Reshaping a minibinder against a stress-response A/B barrel protein

The binder covers an exposed strand edge and the neighbouring helices of a stress-response A/B barrel domain-containing protein from Myxococcia, a surface that mixes charged and nonpolar side chains. All structures here are modelled, so every effect on binding is a prediction rather than a measurement.

Target sequence: MIERIVLFKLKEEHCNDAARAEFAERTRNDLGALKGVRSVSVGVPADEASEASWDISIVVRFDSMDDVRRYISDPEHRAYVDGYAAPRIEVRKAWNFEV

Starting binder, 87 residues: GFSYELELIVKTRSAREADRAFDRVHAAARAVGISGALFLDPDYDNPNNYKITVFRIASERLLRRLLRRVAALGLPLEVERIRRRRR

Here is the predicted structure of the unmutated complex.
């Protein structure tokens, strides 16, 4: 089982509660429907200190790193990244963990 | 029009060195007027590398200016790929 963790800092115009909530809902729906995704959880900051660092957290689970590689190259994943996420993001960082 | 996506390799095993390189590339992108997102990822195929992706580079001129600044940083950065995207 692989747990992929993603953190986003959003562009300043999207750093508000409504924009974060909308981003999180769209992300849950788009990523949750993708092939090989076993589960997805999307969070917003729980406190001011967390908000100062990151606006969105994503935890996506897969059976293997091969599934992660297929997911990253999936045209539907790229459509989400290119069409929705990247225009709204200042910075993204991501990591994969065995669990 | 067209936009460009730039992928850079950071040749390091150190997450701290990769973060510092990322910060320098981020600052360089903003200095030349690039507003697109920046991504930092491990290189899943090579644990000695990290990848930096710069999105939505609006012109070839801006891309060339960024590449010149990146080259001047003196960091272990290599161009992996440049992709041309329809807007």
């Amino acid at each position: 089982m692989i747990e992929r963790i993603v953190l986003f800092k959003l562009k300043e115009e999207h750093c508000n509660d409504a924009a974060r909530a909308e981003f999180a809902e769209r992300t849950r729906n788009d990523l949750g429907a993708l092939k090989g995704v076993r589960s997805v959880s999307v969070g917003v900051p729980a406190d001011e200190a967390s908000e100062a660092s990151w606006d969105i957290s994503i935890v996506v689970r897969f059976d293997s790193m091969d599934d992660v590689r297929r997911y990253i190259s999936d045209p539907e994943h790229r459509a989400y990244v290119d069409g929705y996420a990247a225009p709204r993001i200042e910075v993204r960082k991501a990591w994969n963990f065995e669990v | 029009g067209f936009s460009y996506e730039l992928e850079l390799i950071v040749k390091t095993r150190s997450a701290r060195e990769a973060d510092r390189a990322f910060d320098r590339v981020h600052a360089a992108a903003r200095a030349v007027g690039i507003s697109g997102a920046l991504f930092l990822d491990p290189d899943y195929d090579n644990p000695n590398n990290y990848k930096i992706t710069v999105f939505r580079i609006a012109s070839e001129r801006l891309l060339r200016r960024l590449l010149r600044r990146v080259a001047a940083l003196g960091l272990p950065l290599e161009v992996e790929r440049i992709r041309r995207r329809r807007r």

The binder's second strand pairs with the target's backbone at Glu90 and Arg92. Each round makes swaps in the baseline, the best design so far, which at first is the starting binder.

Binder Ala37, in a loop, rests against target Ala86 and Ile89, while strand residue Arg83 sits near the like-charged target Arg78. Does A37V/R83E make the binder less sticky? Yes, much less, the prediction says. Val37 keeps the same partners and Glu83 has none, but binder Phe55 loses target Val81 and Ala86. The bulkier valine may crowd that patch.

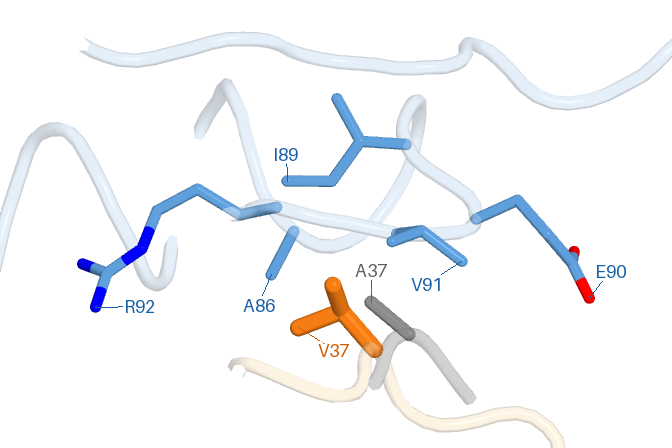
A37V near target Ala86 and Ile89, with the old side chain gray, the new one orange and target residues blue, as in all close-ups. Dashes in these pictures mark polar contacts in a single prediction; some don't hold up in repeat predictions, and the text doesn't count them.

Binder Leu38 makes backbone hydrogen bonds to target Glu90 and Arg92, and its strand neighbour Phe39 nestles against target Val81, Ile89 and Arg92. What is the outcome of L38I/F39Y? Predicted binding is badly impaired. Both replacements keep those contacts, but binder Glu5 loses target Arg78, and binder Phe55 again loses its packing. Small shape changes here may unsettle nearby groups.

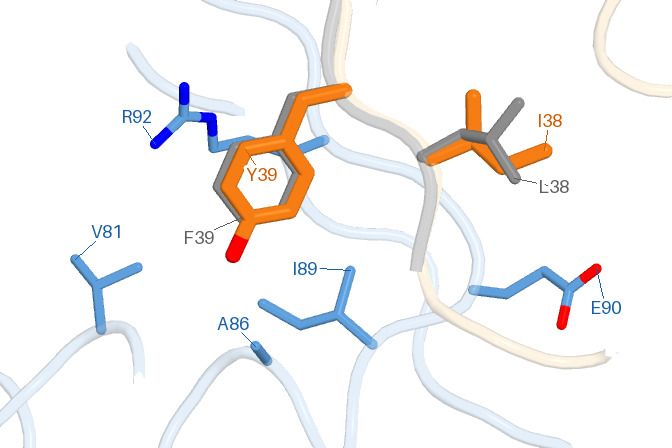
L38I/F39Y beside target Val81, Ile89, Glu90 and Arg92.

Binder loop residue Tyr44 hydrogen-bonds to target Arg4 and lies against target Met65 and Ile72, while binder Arg83 is near target Arg78. How does Y44F/R83E change affinity? The model raises it, and this pair becomes the baseline. Phe44 keeps the packing without the hydrogen bond, and Glu83 makes no lasting contact. A nonpolar ring may suit this patch, or removing charge repulsion may help; the two cannot be separated.

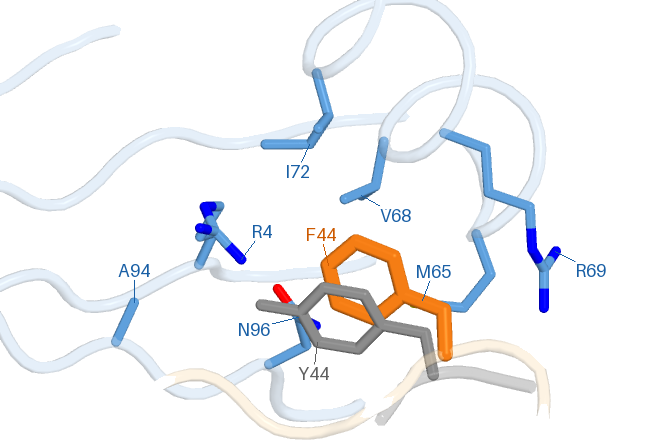
Y44F among target Arg4, Met65 and Ile72.

Binder Asp23, in the first helix, grazes target Lys93, and Leu38 pairs with the target strand. If I introduce D23N/L38A, does binding go down? Yes, it is predicted to drop. Asn23 loses touch with the target, while Ala38 keeps the backbone bonds. Losing either a charge near the lysine or the leucine's bulk could be responsible.

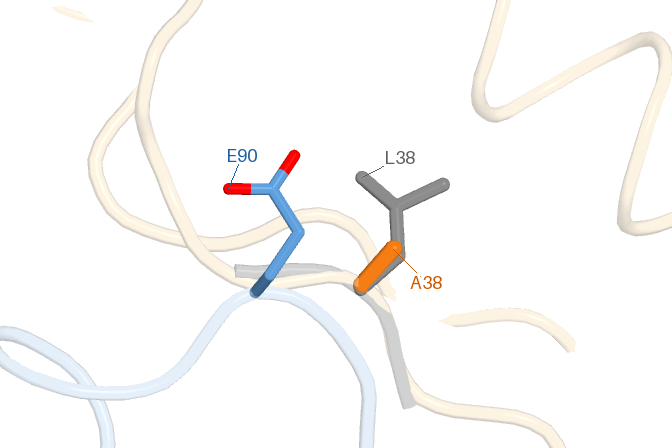
L38A beside target Glu90.

Binder Leu40 bonds to the backbone of target Arg92 and Ala94 and leans on target Lys93, while binder Phe44 covers target Met65 and Ile72. Does L40V/F44G damage binding? It does; computed binding suffers. Val40 retains the leucine's contacts, but Gly44 only brushes target Arg69. Uncovering the nonpolar patch is the likelier cost.

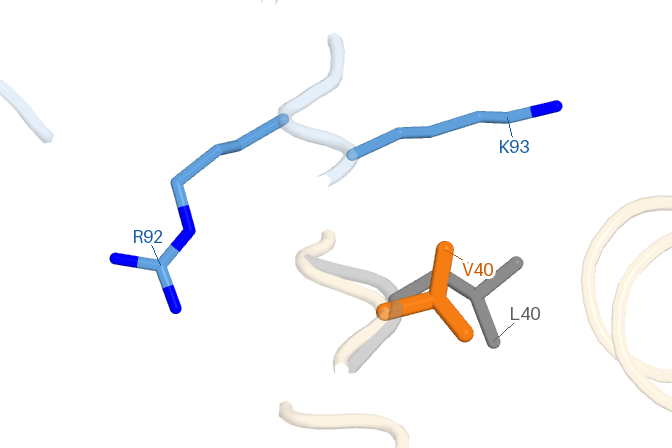
L40V next to target Arg92 and Lys93.

In the binder's first strand, Glu5 forms a salt bridge with target Arg78 but lies near the like-charged target Asp82. Binder loop residue Phe55 touches target Val81 and Ala86. Is the E5Y/F55Y variant less sticky? No, it is modelled as about equally sticky, and the baseline stays. Tyr5 has no regular partner, while Tyr55 keeps Ala86 and hydrogen-bonds to Asp82. Gains and losses may cancel.

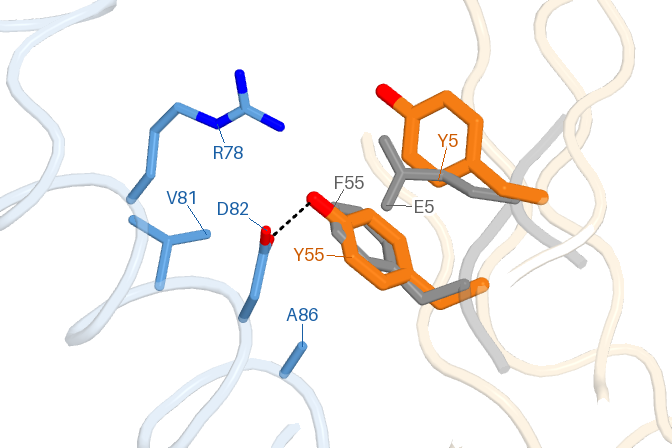
E5Y/F55Y with target Arg78, Val81, Asp82 and Ala86.

Binder Phe39 sits against target Val81, Ile89 and Arg92, and Leu40 against target Lys93. What outcome follows F39W/L40K? Predicted binding is severely impaired. Trp39 loses Ile89, and Lys40 keeps its backbone bonds but no longer packs with Lys93. The larger ring may fit poorly, and the two lysines may repel.

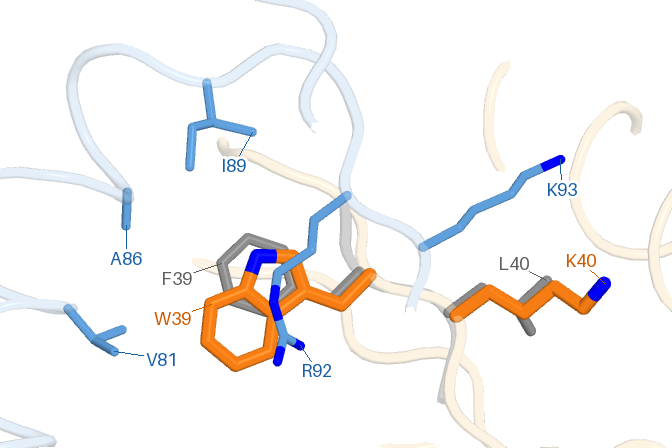
F39W/L40K facing target Val81, Ile89, Arg92 and Lys93.

Binder Phe39 reaches both the nonpolar Val81 and Ile89 and the charged Arg92 of the target. How does F39E alone change affinity? It probably lowers it a great deal. Glu39 forms a salt bridge with Arg92 but abandons Val81 and Ile89, and binder Asp41 loses its own bridge to Arg92. The design apparently gives up nonpolar packing merely to trade one ion pair for another.

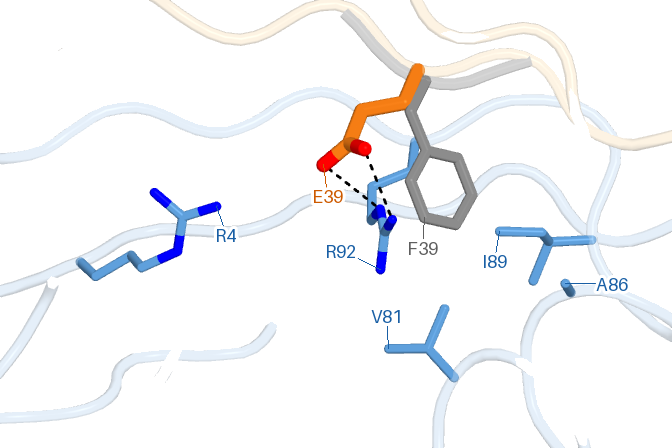
F39E near target Val81, Ile89 and Arg92.

Binder helix residue His26 touches and hydrogen-bonds to target Glu90, while Leu38 pairs with the target strand. If I introduce H26R/L38D, does binding go down? Yes, the model has it dropping steeply. Arg26 gains a salt bridge with Glu90 and reaches target Val91, and Asp38 keeps the backbone bonds. Those contacts do not explain the drop, though aspartate is a poor strand former and lies near the acidic Glu90.

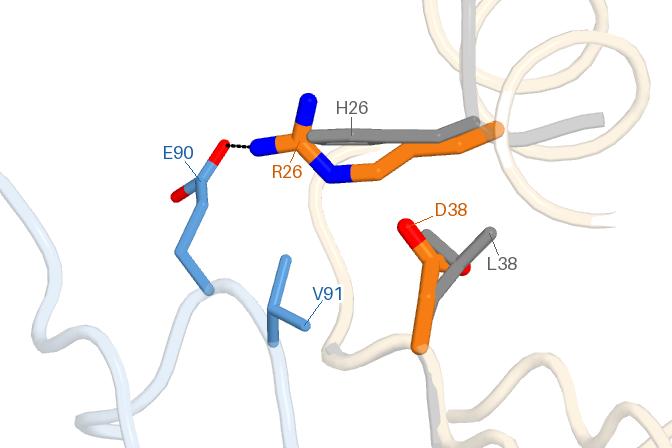
H26R/L38D beside target Glu90 and Val91.

Binder helix residue Phe22 lies on target Val91 and Lys93, and Phe44 on target Met65 and Ile72. Does F22Y/F44I harm binding? It does, heavily, in the prediction. Tyr22 keeps its partners, Ile44 trades Ile72 for target Arg69, and binder His26 stops packing against target Glu90. The added hydroxyl may disturb the helix's seating, or isoleucine may cover the patch less well than a ring.

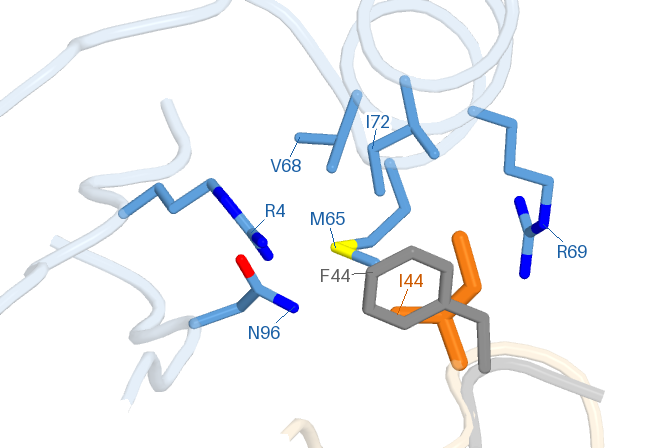
F44I among target Met65, Arg69 and Ile72.

Binder Phe55 rests on target Val81 and Ala86. Does F55M leave the binder less sticky? No, it is predicted to become stickier, and Met55 joins the baseline. The methionine only skims target Arg78, Val81, Asp82 and Ala86, and binder Ala37 loses Ala86. The contacts offer no clear explanation, though a flexible side chain might let the rest of the interface settle.

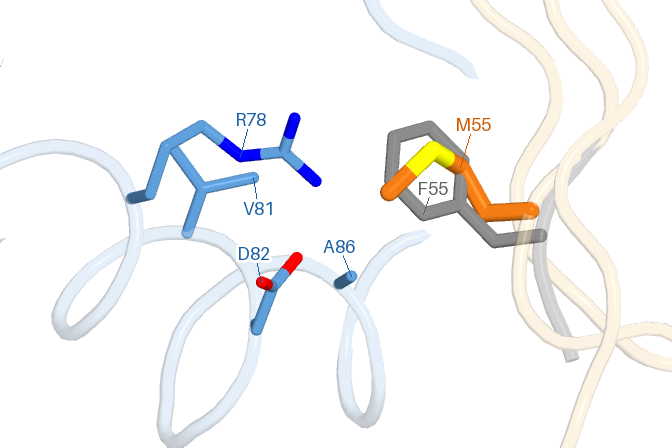
F55M near target Arg78, Val81, Asp82 and Ala86.

Binder Glu5 pairs with target Arg78, and Asp41, on the second strand, forms salt bridges with target Arg4 and Arg92. What is the outcome of E5N/D41Y? Computed binding is greatly impaired. Asn5 has no stable contact, and Tyr41 just grazes target Arg92 and Ala94. Since Glu5 was replaced earlier with little net change, the loss of Asp41 is the stronger suspect.

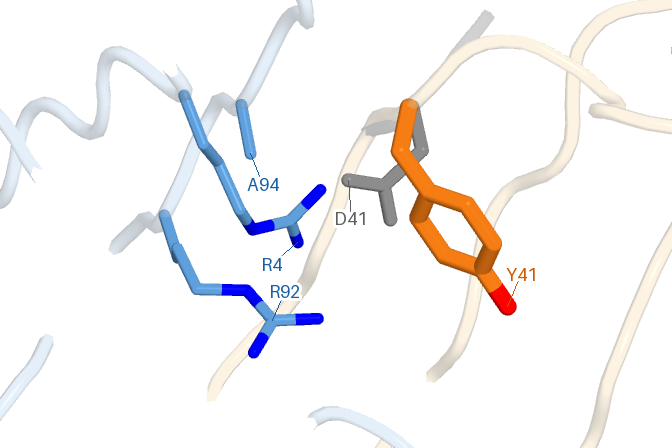
D41Y with target Arg4, Arg92 and Ala94.

In this baseline, binder Phe39 touches target Val81 and Arg92, and Phe44 touches target Met65 and Asn96. How does F39E/F44Y change affinity? It is expected to fall sharply. Glu39 bridges to Arg92 but leaves Val81, while Tyr44 hydrogen-bonds to target Arg4 and Asn96 and adds target Ile72. F39E was very costly by itself, so it could account for the fall.

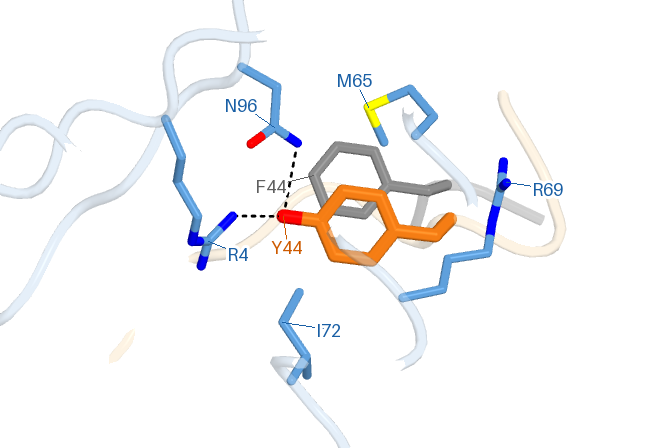
F44Y near target Arg4, Met65, Ile72 and Asn96, with the old binder laid onto the new pose.

Binder Phe39 contacts target Val81 and Arg92, and Met55 lightly touches the target surface around Asp82. If I introduce F39M/M55R, does binding go down? Yes, modelled binding declines. Met39 exchanges Val81 for target Ala86, while Arg55 touches Ala86 and forms a salt bridge with Asp82. That bridge may not repay the loss of the ring at 39.

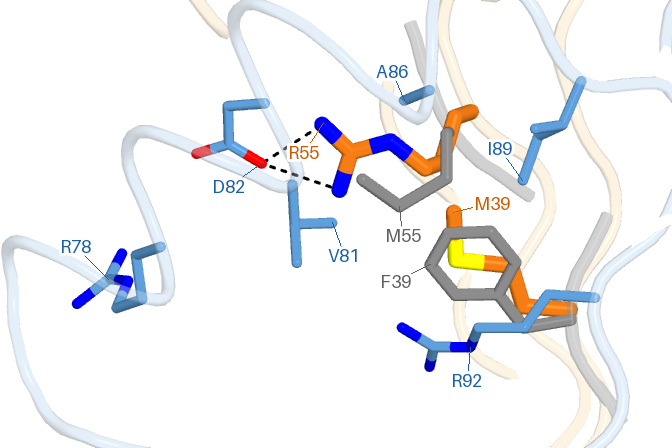
F39M/M55R around target Val81, Asp82, Ala86 and Arg92.

Binder loop residue Arg56 lies across target Ala86 and Pro87. Does R56G damage binding? It doesn't; predicted binding is about the same, and the baseline is kept. Gly56 makes no lasting contact, while binder Ala37 regains Ala86 and binder Phe44 picks up target Val68. The arginine's packing seems dispensable.

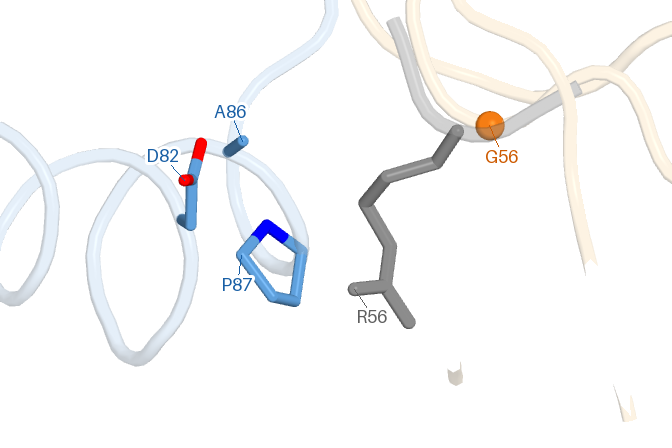
R56G beside target Ala86 and Pro87.

Binder Glu5 bridges to target Arg78, and Phe39 meets target Val81 and Arg92. Does E5W/F39E make the binder less sticky? Yes, far less, by the model's estimate. Trp5 lies against target Asp82, while Glu39 leaves Val81 and again takes Arg92 at the expense of binder Asp41. The acid at 39 is probably enough to explain this.

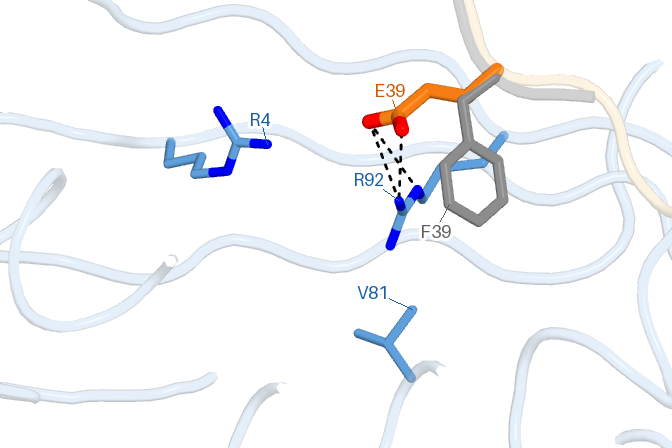
F39E with target Arg4, Val81 and Arg92.

Binder Phe39 touches target Val81 and Arg92, and Arg56 covers target Ala86 and Pro87. What comes of F39Y/R56K? Predicted binding is impaired. Tyr39 adds target Ile89, and Lys56 keeps Pro87 and hydrogen-bonds to the backbone of target Asp82. The contacts show little wrong, but as position 56 tolerates glycine, suspicion falls on a hydroxyl in nonpolar surroundings at 39.

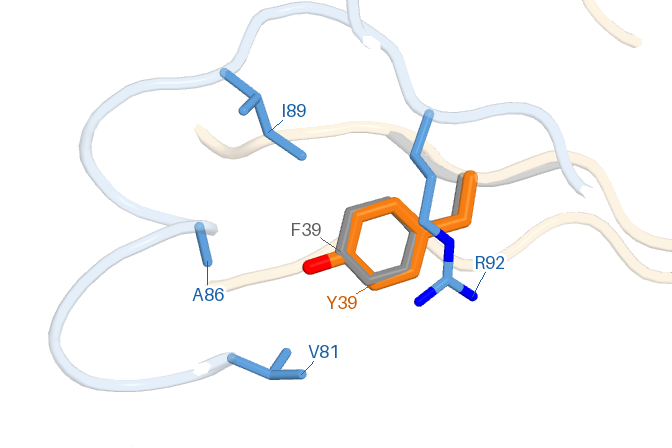
F39Y against target Val81, Ile89 and Arg92.

Binder Ser3, in the first strand, has no regular target contact, and helix residue Asp19 forms a salt bridge with target Lys93. How does S3Y/D19E change affinity? It probably raises it, and both swaps enter the baseline. Tyr3 also lacks a partner, while Glu19 keeps the bridge and now packs along Lys93; binder Phe44 gains target Val68. Glutamate's extra reach may help, though an indirect effect of Tyr3 is possible.

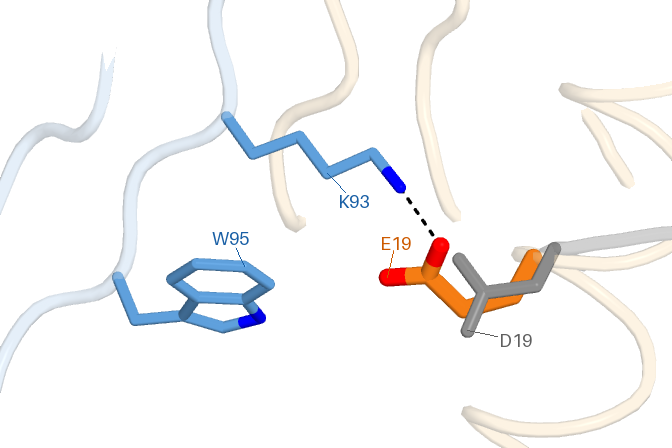
D19E near target Lys93 and Trp95.

Binder helix residue Arg30 forms a salt bridge with target Glu90, close to the like-charged target Lys11, and Arg56 rests on target Ala86 and Pro87. If I introduce R30V/R56V, does binding go down? Yes, the prediction is far worse, so the baseline stands. The model cannot place this binder reliably, so its contacts are unknown. Losing Arg30 is a plausible cause, given that Arg56 could be removed, but valine at 56 may bring its own strain.

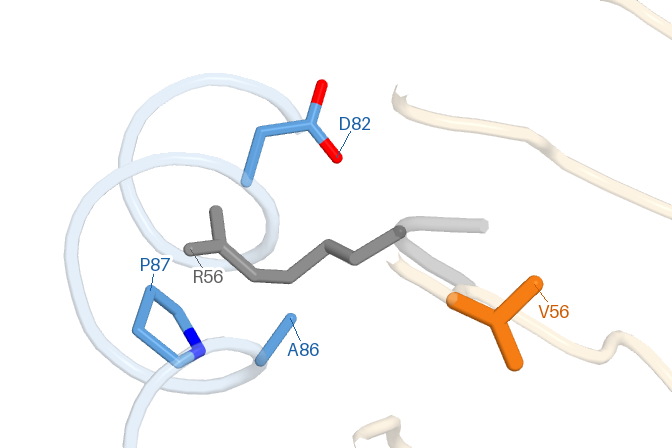
R56V with target Asp82, Ala86 and Pro87.

The best design overall carries S3Y/D19E/Y44F/F55M/R83E. It is predicted to bind far better than the starting binder, with a confidently modelled interface.

Final sequence: GFYYELELIVKTRSAREAERAFDRVHAAARAVGISGALFLDPDFDNPNNYKITVMRIASERLLRRLLRRVAALGLPLEVERIERRRR

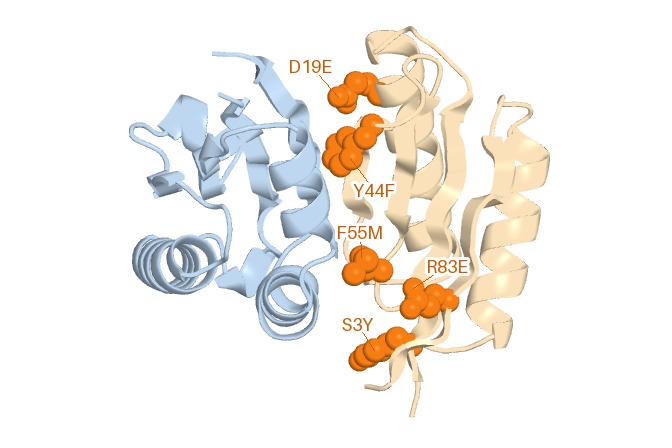
The whole final complex, with the target pale blue, the binder pale orange and side chains that differ from the start as orange spheres.

What, then, does this target want? The predictions favor a binder strand whose Leu38 and Leu40 pair with the backbone of target Glu90, Arg92 and Ala94. Between them they favor phenylalanine at 39, against target Val81, Ile89 and Arg92, followed by aspartate at 41 for target Arg4 and Arg92. Binder position 44 appears to suit a nonpolar ring over target Met65, Val68 and Ile72. Along the binder helix, the favored set is Glu19 for target Lys93, Phe22 over target Val91, and His26 and Arg30 for target Glu90. Methionine is preferred to phenylalanine at binder position 55, and 56 can do without its side chain.

The clearest thing to avoid is an acid at binder position 39. Extra bulk at 37, replacing either strand leucine and removing Asp41 or Arg30 also look risky, although each was tried only alongside another swap. In these models, a new salt bridge does not make up for losing the nonpolar packing beside the paired strands.